# Reading a Binding Surface: Calcium and Integrin-Binding Protein 1

One tyrosine stands out on this target, calcium and integrin-binding protein 1 from Obtectomera, the group of moths and butterflies. It offers both an aromatic ring and a polar hydroxyl, and a 63-residue minibinder gathers several side chains around it. Which of the binder's residues matter, and what happens when they change?

The structures and the binding outcomes here are all computed estimates; nothing has been measured in the laboratory.

Target sequence: MGSSQSYPGLTQDVLEDYASLTYLNKGEILYLMKKFYSIGPEKIQHDFHHRFSREDILSKFHVLENNPFQDRIFSVFSSKNDDCFSFEDLVDLCSAMSAECPAVVKAAWAFRIFDLDGDNQITANDINGIVDRLTLNTKGDNVENCLDQESKRQIAKVILDEIKENARFVRRFGPPEKNCVPWWY

Starting binder sequence: MKLLGKSKEEIKEKRKELEKKPIKDFTPKDRVIFFLPFGKGFFFPLLDEEDKKEILEILKNLK

This is the structural model for those sequences.
């Protein structure tokens, strides 16, 4: 028995290209297409490059629903900046999230996500925004779950230290398109 | 270094526990521990254990 999954546009050559260009194996890519296709089979049958909205993507990828950086993930990974994902955009996201993705590559994506105002620098304002998103009380959390100002300052310090460490790591190990224009000078 | 009164090792252990908990149920302390930037928790797997089971079946059928 040798029949493979058949999705219009995802030929064996294209599948091999995705597997060679990402940190995903063929099984993961096919499974992602299975879920992506199920959002709207007719759409994909007529246009392999169809782009689904954030709401549609979240209907099949529930793990993103409560991510405090959901909006940034869509902004960074949506290749047309339209808050929608093509299959390639979804593959790129899943590749970045993969355990096989190197730390230097994850750091590059994380920098873009945490640059909340999009100016290619992670500023004190961005760090404050990160802290706010992480420490937000949702609904009636009791007092013991609340974080005081000293804890928030400690969290901000950890974030700053992580940004500095990743800059050194990226500079040392991962230059291909890396331009040295420093992402936090 | 300590964060929220926890050592680095305690934080690593707590992250493993949080990987099994729905994000909607996280407290603010949980979110800090789990999503701290550049940490493994921020880049947690997009595909869950059920997804992984299906992927294994797909891989068995590839030739």
């Amino acid at each position: 028995m040798g029949s493979s999954q058949s999705y219009p546009g995802l030929t064996q050559d294209v599948l091999e290209d995705y597997a060679s260009l990402t940190y995903l194996n063929k099984g993961e890519i096919l499974y992602l297409m299975k879920k992506f296709y199920s959002i709207g089979p007719e759409k994909i049958q007529h246009d392999f490059h169809h782009r689904f909205s954030r709401e549609d993507i979240l209907s099949k990828f529930h793990v993103l629903e409560n991510n405090p950086f959901q909006d940034r993930i869509f902004s960074v990974f949506s290749s047309k900046n339209d808050d929608c994902f093509s299959f390639e955009d979804l593959v790129d996201l899943c590749s970045a999230m993969s355990a096989e993705c190197p730390a230097v590559v994850k750091a590059a994506w994380a920098f873009r996500i945490f640059d909340l105002d999009g100016d290619n620098q992670i500023t004190a304002n961005d760090i404050n925004g990160i802290v706010d998103r992480l420490t937000l009380n949702t609904k009636g959390d009791n007092v013991e779950n609340c974080l005081d100002q000293e804890s928030k300052r400690q969290i901000a310090k950890v974030i700053l230290d992580e940004i500095k460490e990743n800059a050194r790591f990226v500079r040392r190990f991962g230059p291909p398109e890396k331009n040295c224009v420093p992402w936090w000078y | 270094m300590k964060l929220l009164g926890k050592s680095k090792e305690e934080i690593k252990e707590k992250r493993k526990e949080l990987e099994k908990k729905p994000i909607k149920d996280f407290t603010p302390k949980d979110r800090v521990i789990f999503f701290l930037p550049f940490g493994k928790g921020f880049f947690f797997p997009l595909l869950d254990e059920e997804d992984k089971k299906e992927i294994l079946e797909i891989l068995k059928n590839l030739k």

The tyrosine is the target's Tyr31. In the starting design, the binder's Leu47, Asp51, Glu54, Ile55 and Ile58 all touch it, while the two acids also pair with the target's Lys35 and Lys34. Farther along, the binder's Phe42, Phe43, Phe44 and Leu46 lie in a loop against greasy target residues such as Val63, Met97 and Phe114. The starting design is the first parent sequence, and each candidate is compared with the parent of its moment.

## 1. Asn61Ser

What if a polar residue near the end of the binder's last helix becomes a smaller polar one? Asn61 only grazes the target's Ser3.

Prediction: the swap is computed to be neutral, and the parent sequence stays. Ser61 has no lasting contact with the target. Little was there to lose, which probably explains the small effect.

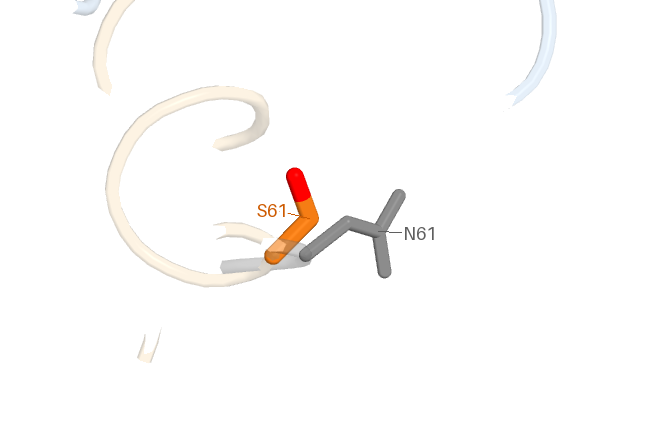
Close-up of Asn61Ser, old side chain gray and new one orange, with no target residue (blue) near enough to be drawn. Dashes in these pictures mark polar contacts in a single prediction; the text goes by what most predictions agree on, which may be fewer bonds.

## 2. Arg31Leu

Can a greasy side chain stand in for a charged one? The side chain of the binder's Arg31, in its second helix, hydrogen-bonds to the target's backbone at Leu134 and Leu136.

Prediction: this candidate is computed to be strongly unfavorable, so Arg31 stays. The modelled placement is too uncertain to read new contacts from. Leucine's side chain cannot form hydrogen bonds, and that loss is a likely reason.

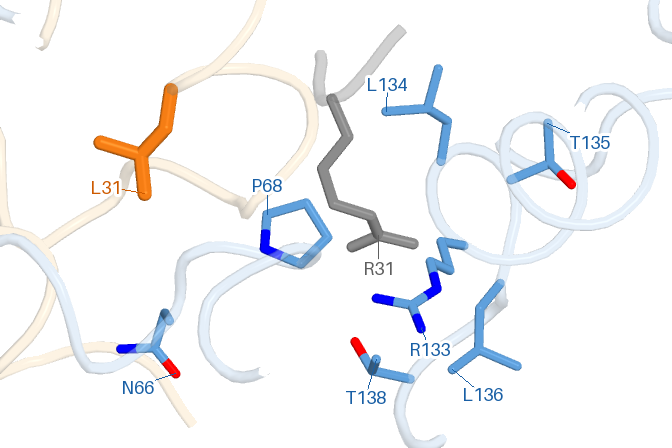
Arg31Leu laid onto the earlier design's pose, with the target's Asn66, Pro68, Arg133, Leu134, Thr135, Leu136 and Thr138.

## 3. Phe42Glu

What happens when an aromatic ring in the loop gives way to an acid? The binder's Phe42 rests against the target's Phe69, Ile113 and Phe114.

Prediction: the swap is computed to be neutral, and the parent sequence is kept. Glu42 comes only loosely near the target's Lys106, and the whole binder shifts. Its Ile23 and Phe34 now reach the target's Val63, while Leu46 leaves it. These rearranged contacts may offset the lost ring.

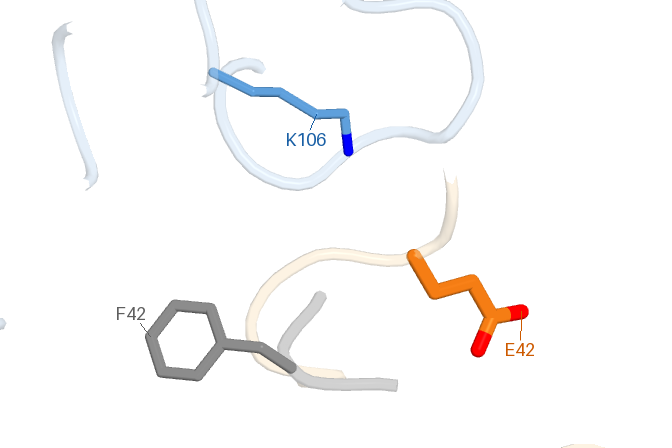
Phe42Glu with the old binder laid onto the new pose, beside the target's Lys106.

## 4. Leu46Lys

Would a positive charge work in a greasy pocket? The binder's Leu46 sits in the loop among the target's Val63, Leu64, Leu93 and Cys94.

Prediction: computed to be unfavorable, so Leu46 remains. No dependable placement emerges for the variant, so its contacts stay unknown. A charged lysine probably suits these mostly nonpolar neighbors poorly.

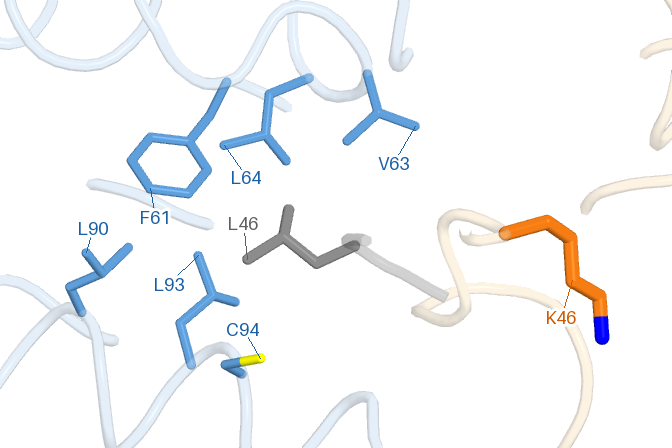
Leu46Lys laid onto the earlier design's pose, with the target's Phe61, Val63, Leu64, Leu90, Leu93 and Cys94.

## 5. Leu36Met

Does a longer greasy side chain find more to hold? The binder's Leu36, just after the second helix, packs against the target's Val158.

Prediction: the exchange is computed to be neutral, and Leu36 stays. Met36 keeps Val158 and adds the target's Ile159 and Trp184. The contacts do not explain why this extra reach brings no predicted gain.

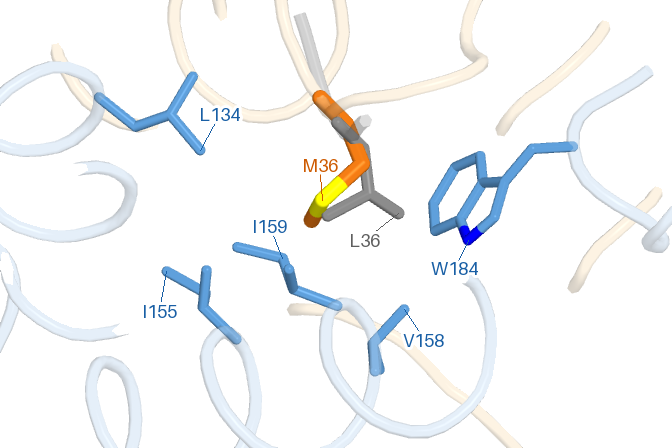
Close-up of Leu36Met with the target's Leu134, Ile155, Val158, Ile159 and Trp184.

## 6. Leu36Ala

And if the same side chain is cut short instead? Leu36 still starts out against the target's Val158.

Prediction: this candidate is computed to be favorable, and Ala36 enters the parent sequence. Ala36 itself hardly meets the target, near Leu134. Elsewhere, the binder's Lys8 gains a salt bridge with the target's Glu162, and Phe38 moves onto Val158 while leaving Ala110, Ile163 and Asn166. The smaller residue may give its neighbors room to resettle.

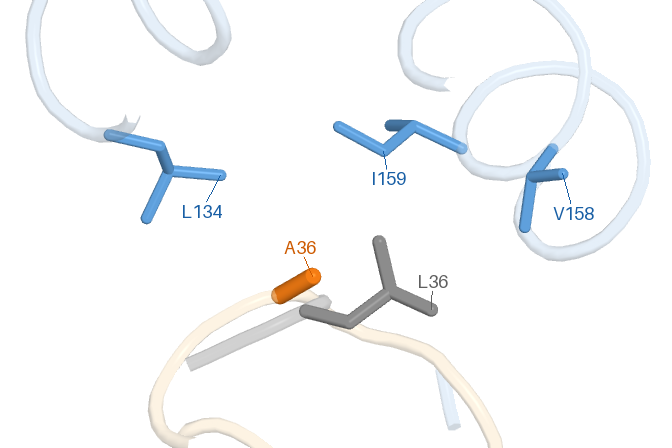
Close-up of Leu36Ala with the target's Leu134, Val158 and Ile159.

## 7. Pro28Ala, Phe35Leu, Lys40Glu and Leu59Asn

What do four swaps do together? The binder's Pro28 touches the target's Thr135, Asp141 and Asn145; Phe35 covers Asn67, Pro68 and Leu134; Lys40 just brushes Tyr185; and Leu59 packs on Asn25 and Gly27.

Prediction: the set is computed to be favorable, and all four swaps are carried forward. Ala28 meets Thr135 and Leu147, Leu35 keeps only Pro68, and Glu40 has no lasting contact. Asn59 hydrogen-bonds to Asn25 and to the backbone of Gly27. That polar match may help, but no single swap can be credited.

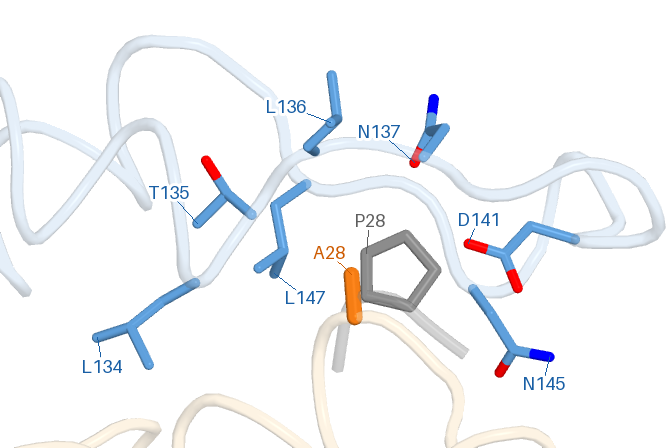
Close-up of Pro28Ala with the target's Leu134, Thr135, Leu136, Asn137, Asp141, Asn145 and Leu147.

## 8. Ala36Val, Phe43Leu, Pro45Arg and Glu54Tyr

Can the loop and the last helix change at once? The binder's Ala36 lies loosely by the target's Leu134 and Ile159, Phe43 packs on Met97, Lys106, Trp109 and Ala110, Pro45 has no lasting contact, and Glu54 pairs with Lys34 beside Tyr31.

Prediction: the combination is computed to be strongly unfavorable, and none of it is kept. Val36 packs on Ile159, Leu43 and Arg45 make only passing contact with Lys106 and Val63, and Tyr54 keeps Tyr31 but not the salt bridge. Losing that charge pair and the ring at position 43 may both contribute; the swaps cannot be separated.

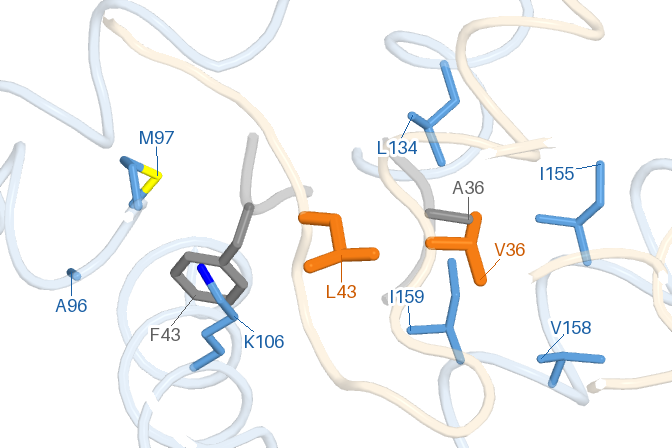
Close-up of Phe43Leu and Ala36Val with the target's Ala96, Met97, Lys106, Leu134, Ile155, Val158 and Ile159.

## 9. Phe43Asn

What does Phe43 contribute when it is changed alone? Its ring lies against the target's Met97, Lys106, Trp109 and Ala110.

Prediction: computed to be unfavorable, so Phe43 stays. Asn43 holds nothing steadily, although the binder's Phe42 and Phe44 pick up some new neighbors. A small polar side chain probably cannot replace the ring's broad nonpolar contact.

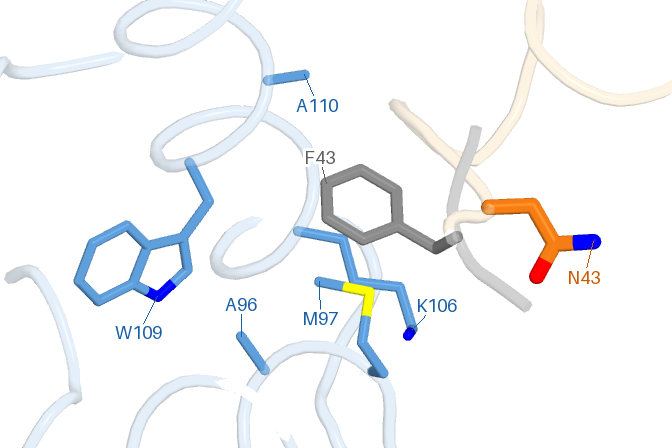
Close-up of Phe43Asn with the target's Ala96, Met97, Lys106, Trp109 and Ala110.

## 10. Leu35Phe, Leu47Lys, Glu57Val and Leu62Tyr

Do new polar contacts pay for lost greasy ones? The binder's Leu35 packs on the target's Pro68, Leu47 on Tyr31, Leu32 and Cys94, and Leu62 on Lys26 and Leu30; Glu57 touches nothing steadily.

Prediction: together these are computed to be unfavorable, and the parent sequence is unchanged. Phe35 regains Asn67 and Leu134, Lys47 forms a salt bridge with Glu28, and Tyr62 hydrogen-bonds to Gln12 while also packing on Leu15. Val57 remains without steady contact. Lys47's lost greasy packing is one possible cost, but the set hides which swap matters.

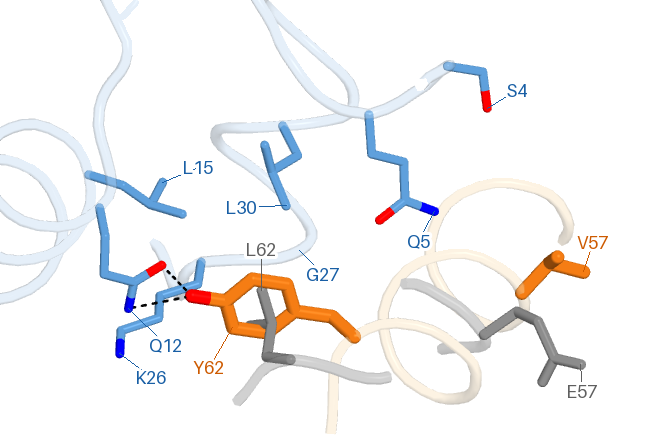
Close-up of Leu62Tyr and Glu57Val with the target's Ser4, Gln5, Gln12, Leu15, Lys26, Gly27 and Leu30.

## 11. Phe44Leu

Is any greasy residue enough here? The binder's Phe44 packs against the target's Val63.

Prediction: the swap is computed to be unfavorable, and Phe44 stays. Leu44 meets Met97 instead, while the binder's Phe42 loses Phe69 and Ile73 and its Arg31 loses a salt bridge with Asp141. Leucine is nonpolar too, so the missing aromatic ring is a plausible reason.

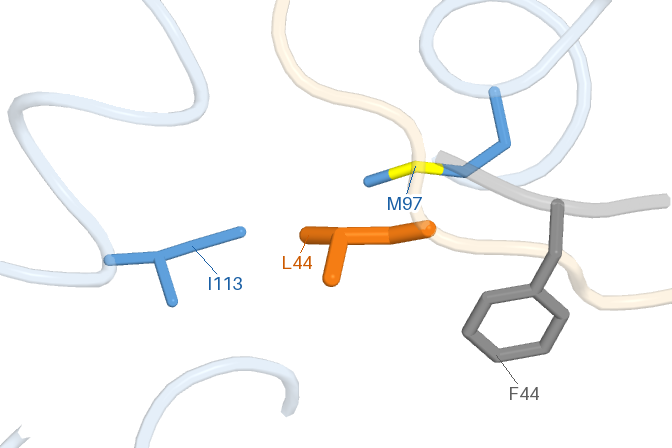
Phe44Leu with the old binder laid onto the new pose, beside the target's Met97 and Ile113.

## 12. Met1Glu, Leu35Phe, Phe43Asp and Asn59Glu

Could acids serve this surface better? The binder's Met1 touches the target's Val158 and Asp161, Leu35 touches Pro68, Phe43 packs on Met97, Lys106, Trp109 and Ala110, and Asn59 hydrogen-bonds to Asn25 and the backbone of Gly27.

Prediction: the group is computed to be unfavorable, and nothing is adopted. Asp43 gains a salt bridge with Lys106, and Phe35 adds Asn67. Glu59 keeps only the bond to Asn25, while Glu1 sits near Asp161. Those like charges may repel, though the result belongs to the whole set.

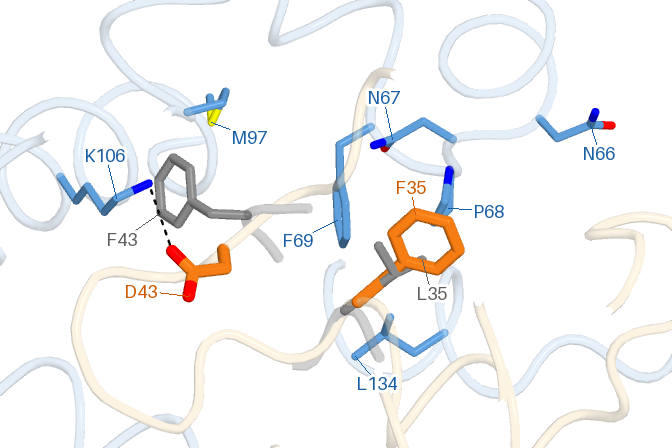
Close-up of Leu35Phe and Phe43Asp with the target's Asn66, Asn67, Pro68, Phe69, Met97, Lys106 and Leu134.

## 13. Asp51Glu

What does a slightly longer acid do beside Tyr31? In the current parent, the binder's Asp51 hydrogen-bonds to and packs on the target's Tyr31, without the Lys35 salt bridge seen at the start.

Prediction: the swap is computed to be favorable, and Glu51 joins the parent sequence. It keeps both Tyr31 contacts and pairs with Lys35. The longer reach to that positive charge likely helps.

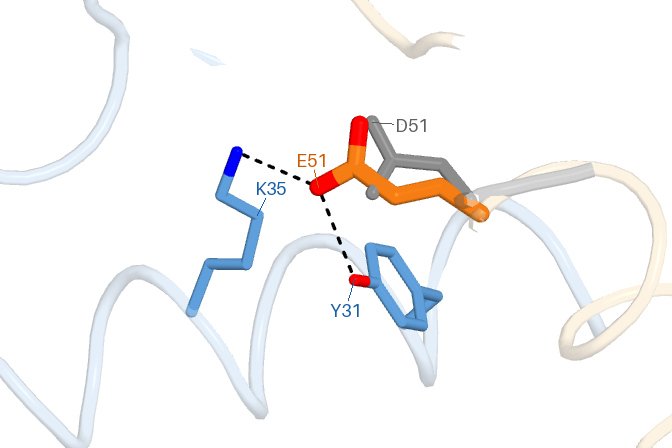
Close-up of Asp51Glu with the target's Tyr31 and Lys35.

## 14. Ile23Val

Can one carbon matter? The binder's Ile23, in the loop before the second helix, packs on the target's Asn66 and Asn67.

Prediction: computed to be strongly unfavorable, so Ile23 stays. Val23 keeps Asn66 but loses Asn67. The shorter side chain may fill the space less well, yet this one lost contact hardly accounts for so large a drop.

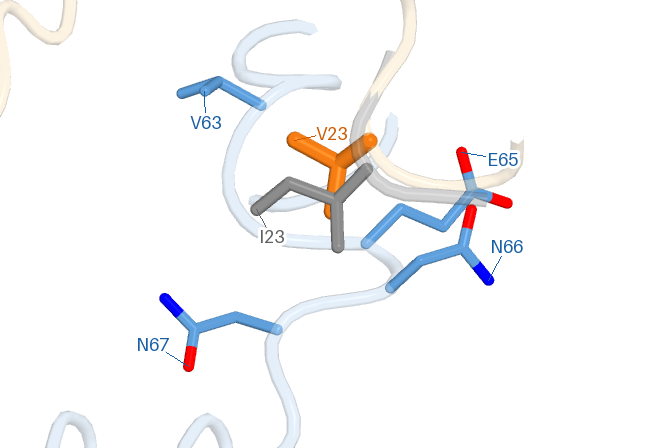
Close-up of Ile23Val with the target's Val63, Glu65, Asn66 and Asn67.

## 15. Lys29Pro, Leu35Phe, Ile55Met and Asn59Thr

How much can the two helices absorb together? The binder's Lys29 packs on the target's Leu147, Leu35 on Pro68, and Ile55 on Gly27, Glu28 and Tyr31; Asn59 hydrogen-bonds to Asn25 and the backbone of Gly27.

Prediction: this candidate is computed to be strongly unfavorable and is set aside. Pro29 adds Asn145, and Phe35 adds Asn67 and Leu134. Met55 drops Gly27, Thr59 makes only glancing contact, and Glu51 loses its hydrogen bond to Tyr31. The lost polar contacts may matter, but the swaps are not isolated.

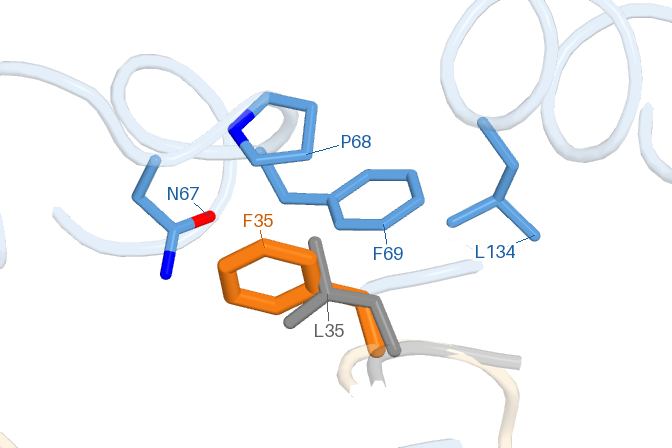
Close-up of Leu35Phe with the target's Asn67, Pro68, Phe69 and Leu134.

## 16. Pro37Ser, Gly39Ser, Phe43Trp and Pro45Ile

Will the loop accept a larger ring alongside three other changes? The binder's Pro37 packs on the target's Phe114 and Ile159, Gly39's backbone hydrogen-bonds to Glu162, Phe43 packs on Met97, Lys106, Trp109 and Ala110, and Pro45 lightly meets Val63.

Prediction: the set is computed to be strongly unfavorable, and the parent sequence stands. The placement is too uncertain to describe new contacts or pick out a cause. Trp43 is larger than phenylalanine and may fit poorly, but that remains a guess within a group.

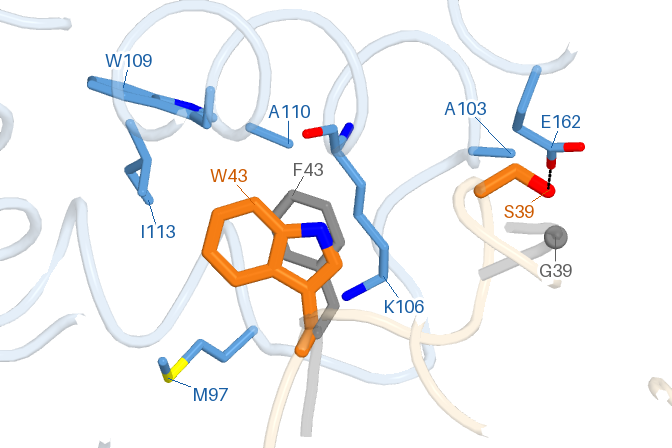
Close-up of Phe43Trp and Gly39Ser with the target's Met97, Ala103, Lys106, Trp109, Ala110, Ile113 and Glu162.

## What this target wants from a binder

The best design is the parent with Pro28Ala, Phe35Leu, Leu36Ala, Lys40Glu, Asp51Glu and Leu59Asn. It is computed to be strongly favorable relative to the start.

Final binder sequence: MKLLGKSKEEIKEKRKELEKKPIKDFTAKDRVIFLAPFGEGFFFPLLDEEEKKEILEINKNLK

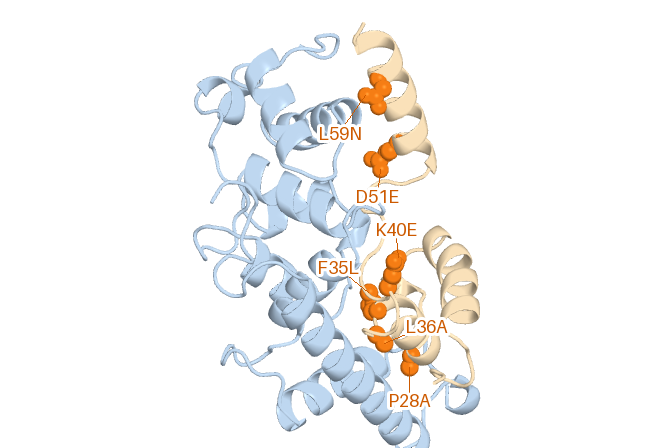
The whole final complex, target pale blue and binder pale orange, with side chains that differ from the start as orange spheres.

Around the target's Tyr31, Lys34 and Lys35, the predictions favor acids at binder positions 51 and 54, with glutamate favored over aspartate at 51. Support for Glu54 is weaker, because it was changed only within a group. Arg31 is worth keeping for its hydrogen bonds to the target's backbone.

In the loop, the predictions favor phenylalanine at 43 and 44, leucine at 46 and isoleucine at 23. Asparagine at 43 and lysine at 46 are unfavorable alone; a salt bridge from Asp43 does not rescue its group. Phe42 is less clear, since glutamate there is neutral in the starting design. At 36, alanine is favored over leucine, while methionine offers no gain.

Leu35 and Asn59 belong to a favorable set, and later groups that alter them do worse, but neither is proven alone. The predictions therefore advise against placing charge in the greasy pocket, trimming Ile23, or judging a swap by its new contacts alone.